Designing a nanobody against a PIN domain protein

The target is a PIN domain-containing protein from Alphaproteobacteria, and the sequence used here may be one domain of a larger protein.

Target sequence: MRHLLLDTHAWAWSMTADIRLSATAIAAIEQAETVSISAISLFEIGQKVRFGKWPEMAPFLDQLIPLAKEQGGRLLEVSLETSLLAATLAWDHRDPFDRIIAATAITRGLQLISTDSGFAALAVMQKWPGLVW

The binder is a nanobody of 121 residues, whose three variable loops are called CDR1, CDR2 and CDR3.

Starting binder sequence: EVQLVESGGGLVQPGGSLRLSCAASGSISRIFRMAWYRQAPGKGRELVAGITGGGLIIYADSVKGRFTISRDNAKNTLYLQMNSLRPEDTAVYYCAFLLLGSSGRPTYPYWGQGTLVTVSS

The predicted pose of the binder on its target:
């Protein structure tokens, strides 16, 4: 049984029926025992909408928390351990949202749903639970 | 298997009203979200309004105060009341149902064929 973490775009696409969410990702989500979403994804969506970088998500912004719950998602806070791991990961990737997502996957033992191939580099780490797309 | 059929589109003058219906048939599992999308010529498909199984309602900013989404769960029918119509509301309107699978998680969306709304003098 799989325990999944959605990255921000995968979560947004699951809420909006976006065709960019791959068939493999959809099947994994349907079959998973748990599906989790990080609090950092709420922040990322809100920031990108505020900056005009993600206008398609503006209508959803006020409703992100109840939408996640109605999808059957588990909303995760960012722990102190996760915050520190995100800052110190030996991974040449500078996006702080992605670093927190990766650290969450590691500290919680969750396989990550993401189209971003940059996460594939983490497969060399012993605690990396895996990337699904 | 689910089939969605939209109806209620047509030609209307600016300031007029239309009511769209979307009838769903087939093996309908638990509904996560029902929504209306629209696509104007040369543009991408955009959200107009959505309503979840729990009653949570979302509107695009461009239609707030003018459009009202509603549903009849007994008939598996979705409605869109469109008032104060403007030429920029001209589009093909599509119904989409997002269902929950046996795990309680979203599945592939189902889409209707669309109904044309033209707002023109």
């Amino acid at each position: 049984m799989r325990h999944l973490l959605l990255d921000t775009h995968a979560w947004a696409w699951s809420m909006t029926a976006d065709i960019r969410l791959s068939a493999t990702a959809i099947a994994a989500i349907e079959q998973a025992e748990t599906v989790s979403i990080s609090a950092i994804s709420l922040f990322e969506i809100g920031q990108k909408v505020r900056f005009g970088k993600w206008p398609e998500m503006a209508p959803f912004l006020d409703q992100l928390i109840p939408l996640a719950k109605e999808q059957g998602g588990r909303l995760l806070e960012v722990s102190l351990e996760t915050s520190l791991l995100a800052a110190t990961l030996a991974w040449d990737h500078r996006d702080p949202f992605d670093r927190i997502i990766a650290a969450t996957a590691i500290t919680r033992g969750l396989q990550l749903i993401s189209t971003d191939s940059g996460f594939a580099a983490l497969a060399v780490m012993q605690k990396w639970p895996g990337l699904v797309w | 298997e689910v089939q969605l059929v939209e109806s209620g589109g047509g030609l209307v003058q600016p300031g007029g009203s239309l009511r769209l219906s979307c009838a769903a048939s087939g093996s309908i599992s638990r509904i996560f979200r029902m929504a209306w999308y629209r696509q104007a010529p040369g543009k991408g498909r955009e959200l107009v309004a959505g309503i979840t199984g729990g009653g949570l309602i979302i509107y695009a900013d461009s239609v707030k105060g003018r459009f009202t989404i509603s549903r009849d769960n007994a008939k598996n029918t979705l409605y869109l009341q469109m008032n104060s119509l403007r030429p920029e509301d001209t589009a093909v309107y599509y119904c989409a149902f997002l269902l929950l699978g046996s795990s309680g998680r979203p599945t592939y969306p189902y889409w209707g064929q669309g109904t044309l709304v033209t707002v023109s003098s």

The site on the target is mostly helical, taking in Ser14 to Thr16, Ile26, Ile29 to Gln31, Pro59, Phe60, Pro66, Leu67, Glu70 and Gln71. Loops contribute residues such as Ala17, Glu33 and Gln63, and a strand adds Thr34 and Val35. Numbering runs sequentially along each chain and follows no antibody scheme.

Nothing here is measured in a laboratory: the structures and the effects on binding are all computed predictions. Each trial makes one mutation in the running best, initially the starting binder, and is judged against it.

Trial 1. Problem: What happens when CDR1 of the binder is changed from phenylalanine 32 to isoleucine? Solution: The mutation is predicted to weaken binding greatly, and it is dropped. Phe32 lies against the target's Glu70 and Gln71, whereas the isoleucine variant cannot be placed on the target with confidence. Both side chains are hydrophobic, so the size and flat shape of the ring may matter, though an uncertain model cannot show what is lost.

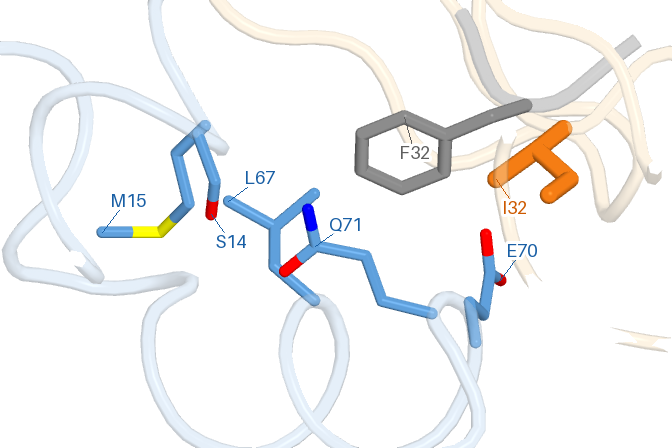
Phenylalanine 32 to isoleucine, with the old side chain in gray, the new one in orange and the target's residues, including Met15, Leu67, Glu70 and Gln71, in blue. Dashes in these pictures mark polar contacts in a single prediction; the text goes by what most predictions agree on, which may be fewer bonds.

Trial 2. Problem: In CDR3, how does the binder respond to changing leucine 98 to phenylalanine? Solution: Predicted binding is essentially unchanged, so leucine stays. Either side chain rests on the target's Ala17. The position seems to have room for a larger hydrophobic group, but the ring finds no additional partner.

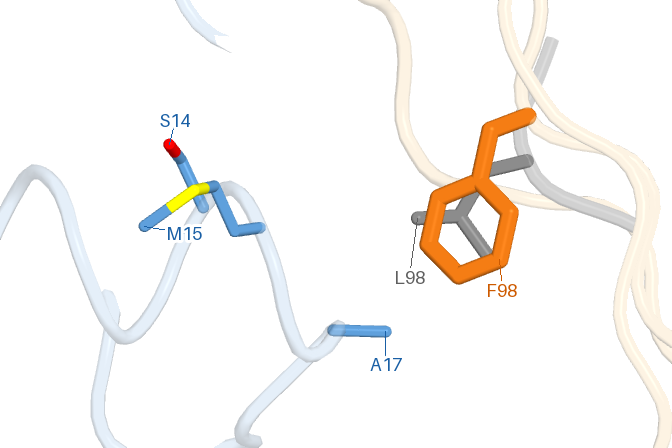
Leucine 98 to phenylalanine, beside the target's Ser14, Met15 and Ala17.

Trial 3. Problem: What follows from mutating the binder's tyrosine 59 to valine, in CDR2? Solution: The variant comes out level in the prediction and is not kept. Tyrosine and valine alike only graze the target's Pro59, which suggests that this side chain does little at the interface. Nearby, the binder's Leu56 loses touch with the target's Gln63 at no evident cost.

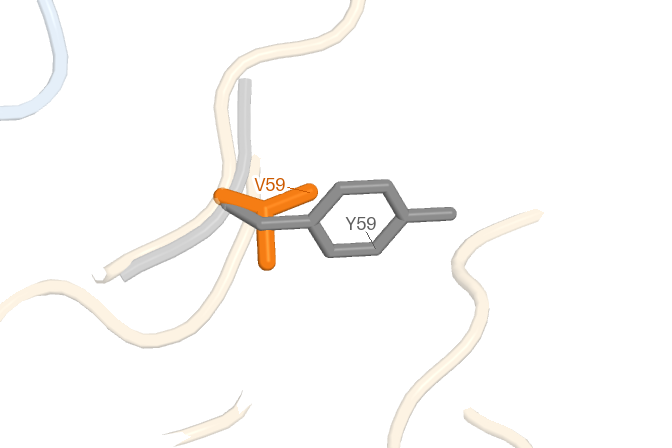
Tyrosine 59 to valine, with no target residue near enough to be drawn.

Trial 4. Problem: How does the binder fare with serine 103 to arginine, in CDR3? Solution: This mutation is predicted to boost binding greatly, and the variant becomes the running best. Serine makes a hydrogen bond to the backbone of the target's Glu30. Arginine gives that up, lies along the target's Gln31 and forms a salt bridge with Glu33, while the binder's Arg105 gains contact with Glu30. A long, positive side chain plausibly suits this acidic stretch because it reaches a carboxylate that serine cannot.

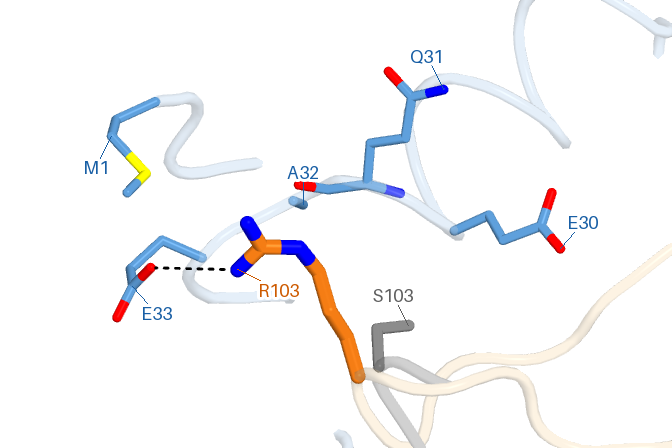
Serine 103 to arginine, with the target's Glu30, Gln31, Ala32 and Glu33.

Trial 5. Problem: With Arg103 in the binder, what is the effect of glycine 54 to serine, in CDR2? Solution: The variant comes out ahead in the prediction and takes over as the running best. Gly54 already forms a hydrogen bond to the target's Glu70 through its backbone, and serine keeps that bond while adding another through its hydroxyl. The backbone of the binder's Gly53 now bonds to Glu70 too, and its Leu56 settles against the target's Leu67. The likely benefit is a cluster of hydrogen bond donors around one acidic residue.

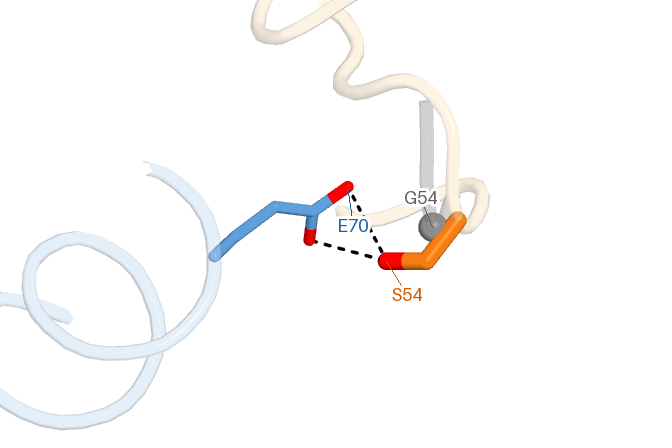
Glycine 54 to serine, next to the target's Glu70.

Trial 6. Problem: The running best now carries Arg103 and Ser54, so what does leucine 98 to arginine do in its CDR3? Solution: The variant falls far behind in the prediction, and leucine is retained. Arginine trades the packing on the target's Ala17 for a hydrogen bond to the backbone of Ser14. Elsewhere, the binder's Phe32, Arg33 and Leu47 lose their contacts with the target's Leu67, Phe60 and Pro59, respectively. Since phenylalanine is tolerated here, the trouble is probably a charge placed in a nonpolar spot with no acidic partner.

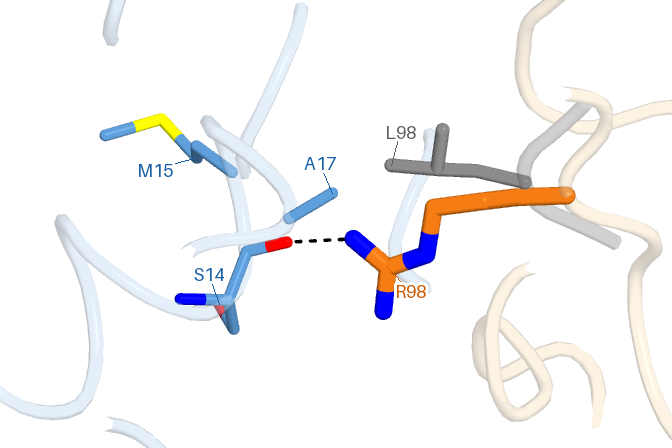
Leucine 98 to arginine, near the target's Ser14, Met15 and Ala17.

Trial 7. Problem: What comes of changing the binder's phenylalanine 32 to aspartate, in CDR1? Solution: Binding is predicted to weaken sharply, and the mutation is discarded. In the running best, the ring touches the target's Met15, Leu67, Glu70 and Gln71. Aspartate gives up this packing and puts a negative charge close to Glu70, and the backbone bonds from the binder's Gly53 and Ser54 to that glutamate disappear. A few contacts shift elsewhere, with gains as well as losses. Repulsion probably adds to the cost of removing the ring.

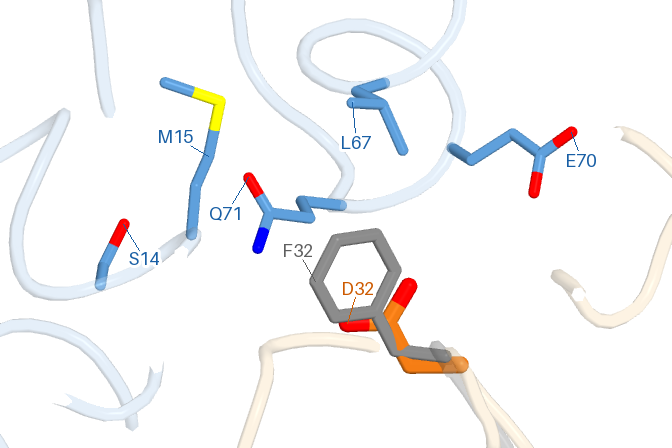
Phenylalanine 32 to aspartate, among the target's Met15, Leu67, Glu70 and Gln71.

Trial 8. Problem: Where does threonine 107 to asparagine, in CDR3, leave the binder? Solution: It comes out behind in the prediction, so threonine stays. Both residues lie against the target's Glu30, and the contacts offer no explanation for the difference. Threonine's compact, branched shape may help set the course of the loop, but that is conjecture.

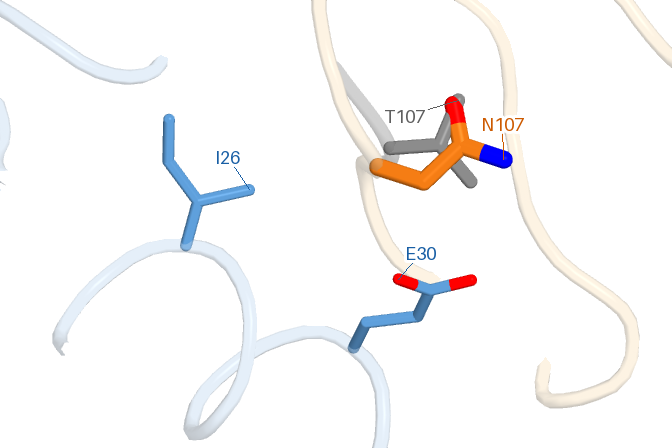
Threonine 107 to asparagine, alongside the target's Ile26 and Glu30.

Trial 9. Problem: One position earlier in CDR3, what results from proline 106 to threonine? Solution: The mutation is predicted to diminish binding and is set aside. Proline nestles against the target's Ile29 and Gln71, whereas threonine only brushes Ile26, Ile29 and Glu30. The binder's Thr107 also loses its contact with Glu30. Proline restricts the backbone, so it may both supply a packing surface and hold its neighbour in position.

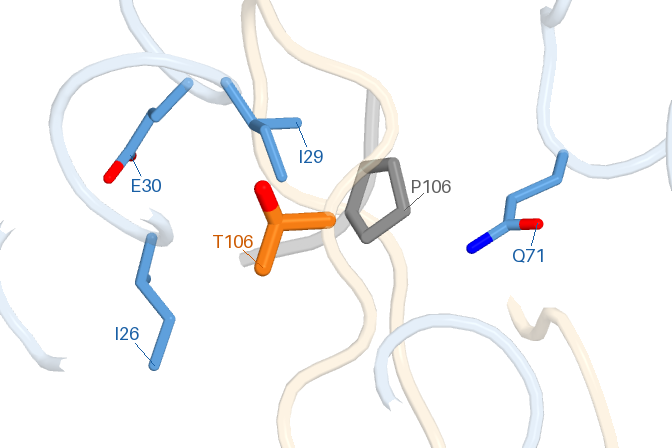
Proline 106 to threonine, with the target's Ile26, Ile29, Glu30 and Gln71.

Trial 10. Problem: In the binder's CDR2, what is the outcome of leucine 56 to methionine? Solution: The prediction shows no real change in binding, and the running best stands. Methionine covers the same target residues as leucine, namely Gln63, Pro66 and Leu67. Two nonpolar side chains of similar size appear interchangeable on this patch.

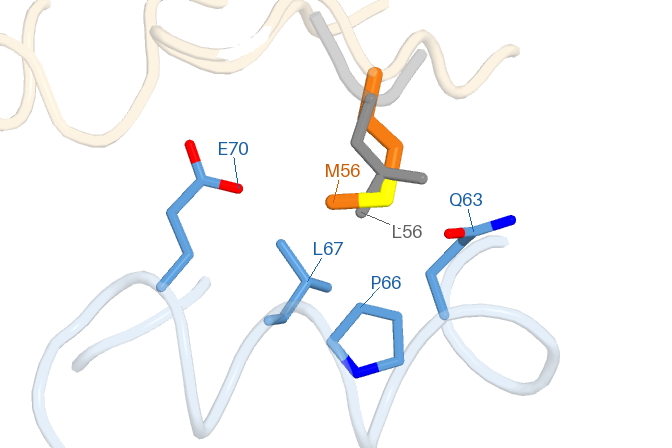
Leucine 56 to methionine, facing the target's Gln63, Pro66, Leu67 and Glu70.

Trial 11. Problem: What about leucine 56 to tyrosine, at the same binder position? Solution: This one is predicted to weaken binding, so leucine remains. Tyrosine touches the target's Gln63 and forms a hydrogen bond with it, but no longer covers Pro66 or Leu67. The backbone bonds from the binder's Gly53 and Ser54 to the target's Glu70 are lost as well. A bulky, rigid ring seems to unsettle the loop in a way that flexible methionine does not, and one new hydrogen bond does not repay that.

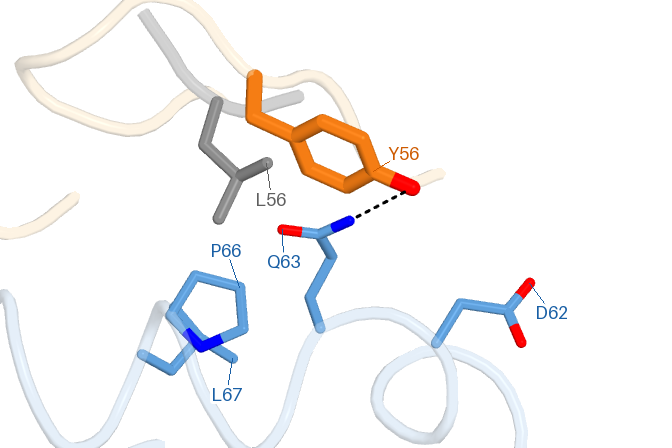
Leucine 56 to tyrosine, by the target's Asp62, Gln63, Pro66 and Leu67.

Trial 12. Problem: How does the binder's CDR3 take threonine 107 to tyrosine? Solution: The variant comes out far behind in the prediction and is dropped. Threonine rests on the target's Glu30, while tyrosine leaves that residue and lies on Ile26. With asparagine also behind despite keeping the Glu30 contact, the position appears to favor threonine's particular shape, and a large ring is the poorer substitute.

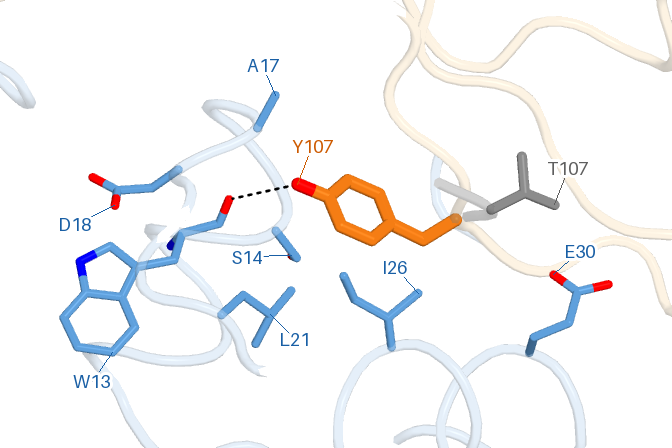
Threonine 107 to tyrosine, with target residues including Trp13, Ala17, Leu21, Ile26 and Glu30.

Trial 13. Problem: What does arginine 33 to methionine do in the binder's CDR1? Solution: It is predicted to strengthen binding, and methionine joins Arg103 and Ser54 in the running best. Arginine forms a hydrogen bond to the backbone of the target's Met15 and leans on Phe60, whereas methionine makes only glancing contact with Phe60 and Leu67. The binder's Tyr37 also loses its bond to the backbone of the target's Thr16. These contacts do not account for the gain. One possibility is that burying a charge among nonpolar residues costs more than arginine's interactions return.

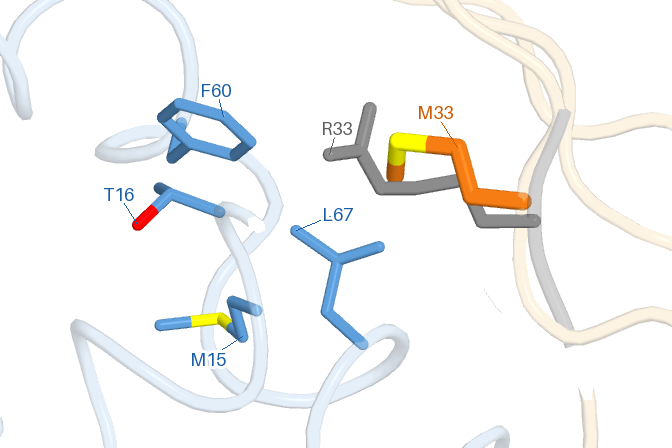
Arginine 33 to methionine, near the target's Met15, Thr16, Phe60 and Leu67.

Trial 14. Problem: With Met33 in the binder, what follows from proline 109 to asparagine, in CDR3? Solution: The two designs are about even in the prediction, and proline is kept. Asparagine touches the target's Ala17 just as proline does, and the binder's Thr107 gains a hydrogen bond to the target's Glu30 with no apparent benefit. This proline seems easier to replace than the binder's Pro106.

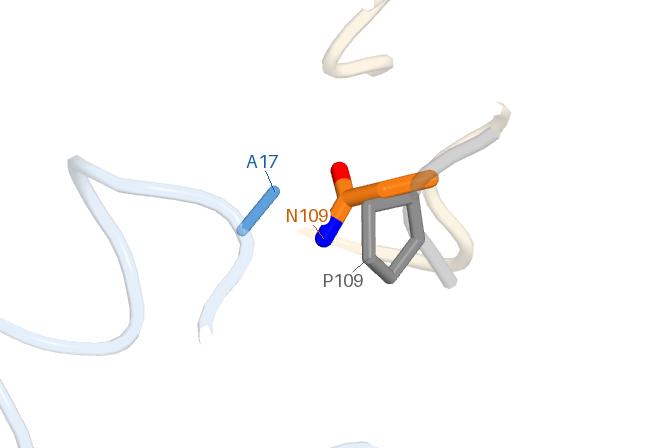
Proline 109 to asparagine, beside the target's Ala17.

Trial 15. Problem: How does the binder fare with phenylalanine 32 to serine, in CDR1? Solution: Serine is predicted to diminish binding and is not carried forward. Where the ring spans the target's Met15, Leu67, Glu70 and Gln71, serine just skims the last two. The binder's Leu56 also loses contact with the target's Leu67, although its Pro106 gains contact with Ile29. Hydrophobic, acidic and small polar replacements all fall behind, which points to the broad aromatic ring as the feature that matters.

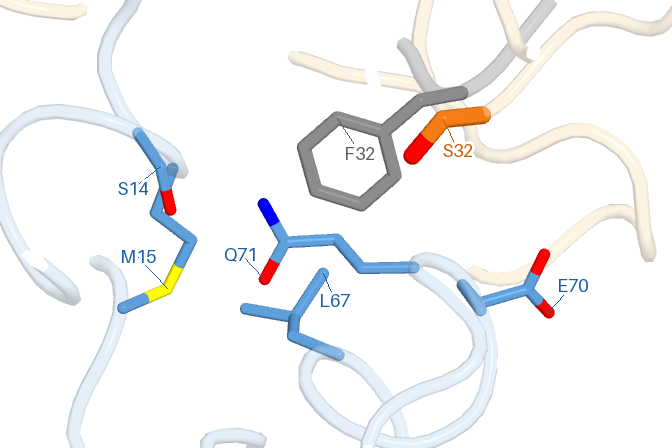
Phenylalanine 32 to serine, with the target's Met15, Leu67, Glu70 and Gln71.

Trial 16. Problem: In the binder's CDR3, what is the effect of glycine 104 to phenylalanine? Solution: The variant comes out behind in the prediction, so glycine stays. Glycine scarcely reaches the target's Gln71 and Gly72, while phenylalanine presses against Leu6, Ile29, Val35, Ile37, Gln71 and Gly73. However, the binder's Arg103 loses its packing on the target's Gln31, though it gains a bond to the backbone of Ala32. The binder's Arg105 loses its bond to the backbone of the target's Glu33, and its Pro106 comes away from Gln71. The ring apparently wins its contacts by displacing a loop that already fits well.

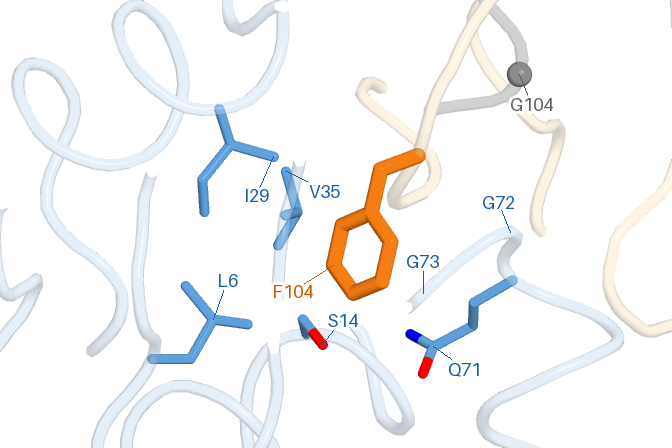
Glycine 104 to phenylalanine, with the old binder laid onto the new pose and target residues including Leu6, Ile29, Val35 and Gln71.

The best design overall is the one from trial 13, which combines serine 103 to arginine, glycine 54 to serine and arginine 33 to methionine. It comes out far ahead of the starting binder in the prediction, and its interface is modelled with confidence.

Final binder sequence: EVQLVESGGGLVQPGGSLRLSCAASGSISRIFMMAWYRQAPGKGRELVAGITGSGLIIYADSVKGRFTISRDNAKNTLYLQMNSLRPEDTAVYYCAFLLLGSRGRPTYPYWGQGTLVTVSS

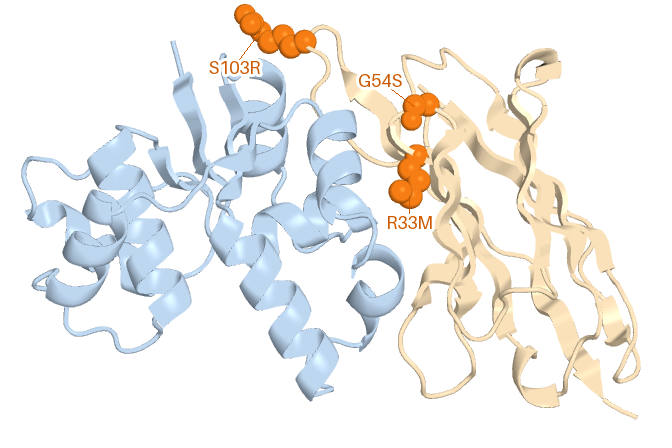
The whole final complex, with the target in pale blue, the binder in pale orange and the side chains that differ from the start as orange spheres.

What does this target want from a binder? The predictions favor a nonpolar centre, with the binder's aromatic Phe32 over the target's Met15, Leu67, Glu70 and Gln71, and uncharged methionine over arginine at binder position 33. Leucine or methionine suits binder position 56, and leucine or phenylalanine suits position 98. The binder's Leu47 and Ile58 cover the target's Pro59 and Phe60, and its Trp111 meets Ala17, although these three positions are untested.

The target's acidic residues call for complementary partners. The predictions favor the binder's Arg103 against the target's Glu33, and hydrogen bond donors from its Gly53 and Ser54 around Glu70. They also favor keeping the binder's Gly104, Pro106 and Thr107, around an Arg105 that lies across the target's Ile29, Glu30 and Val35. They disfavor losing the ring at binder position 32, placing an acid beside the target's Glu70, putting a positive charge at binder position 98, and adding bulky rings at binder positions 56, 104 or 107, even where these bring new contacts.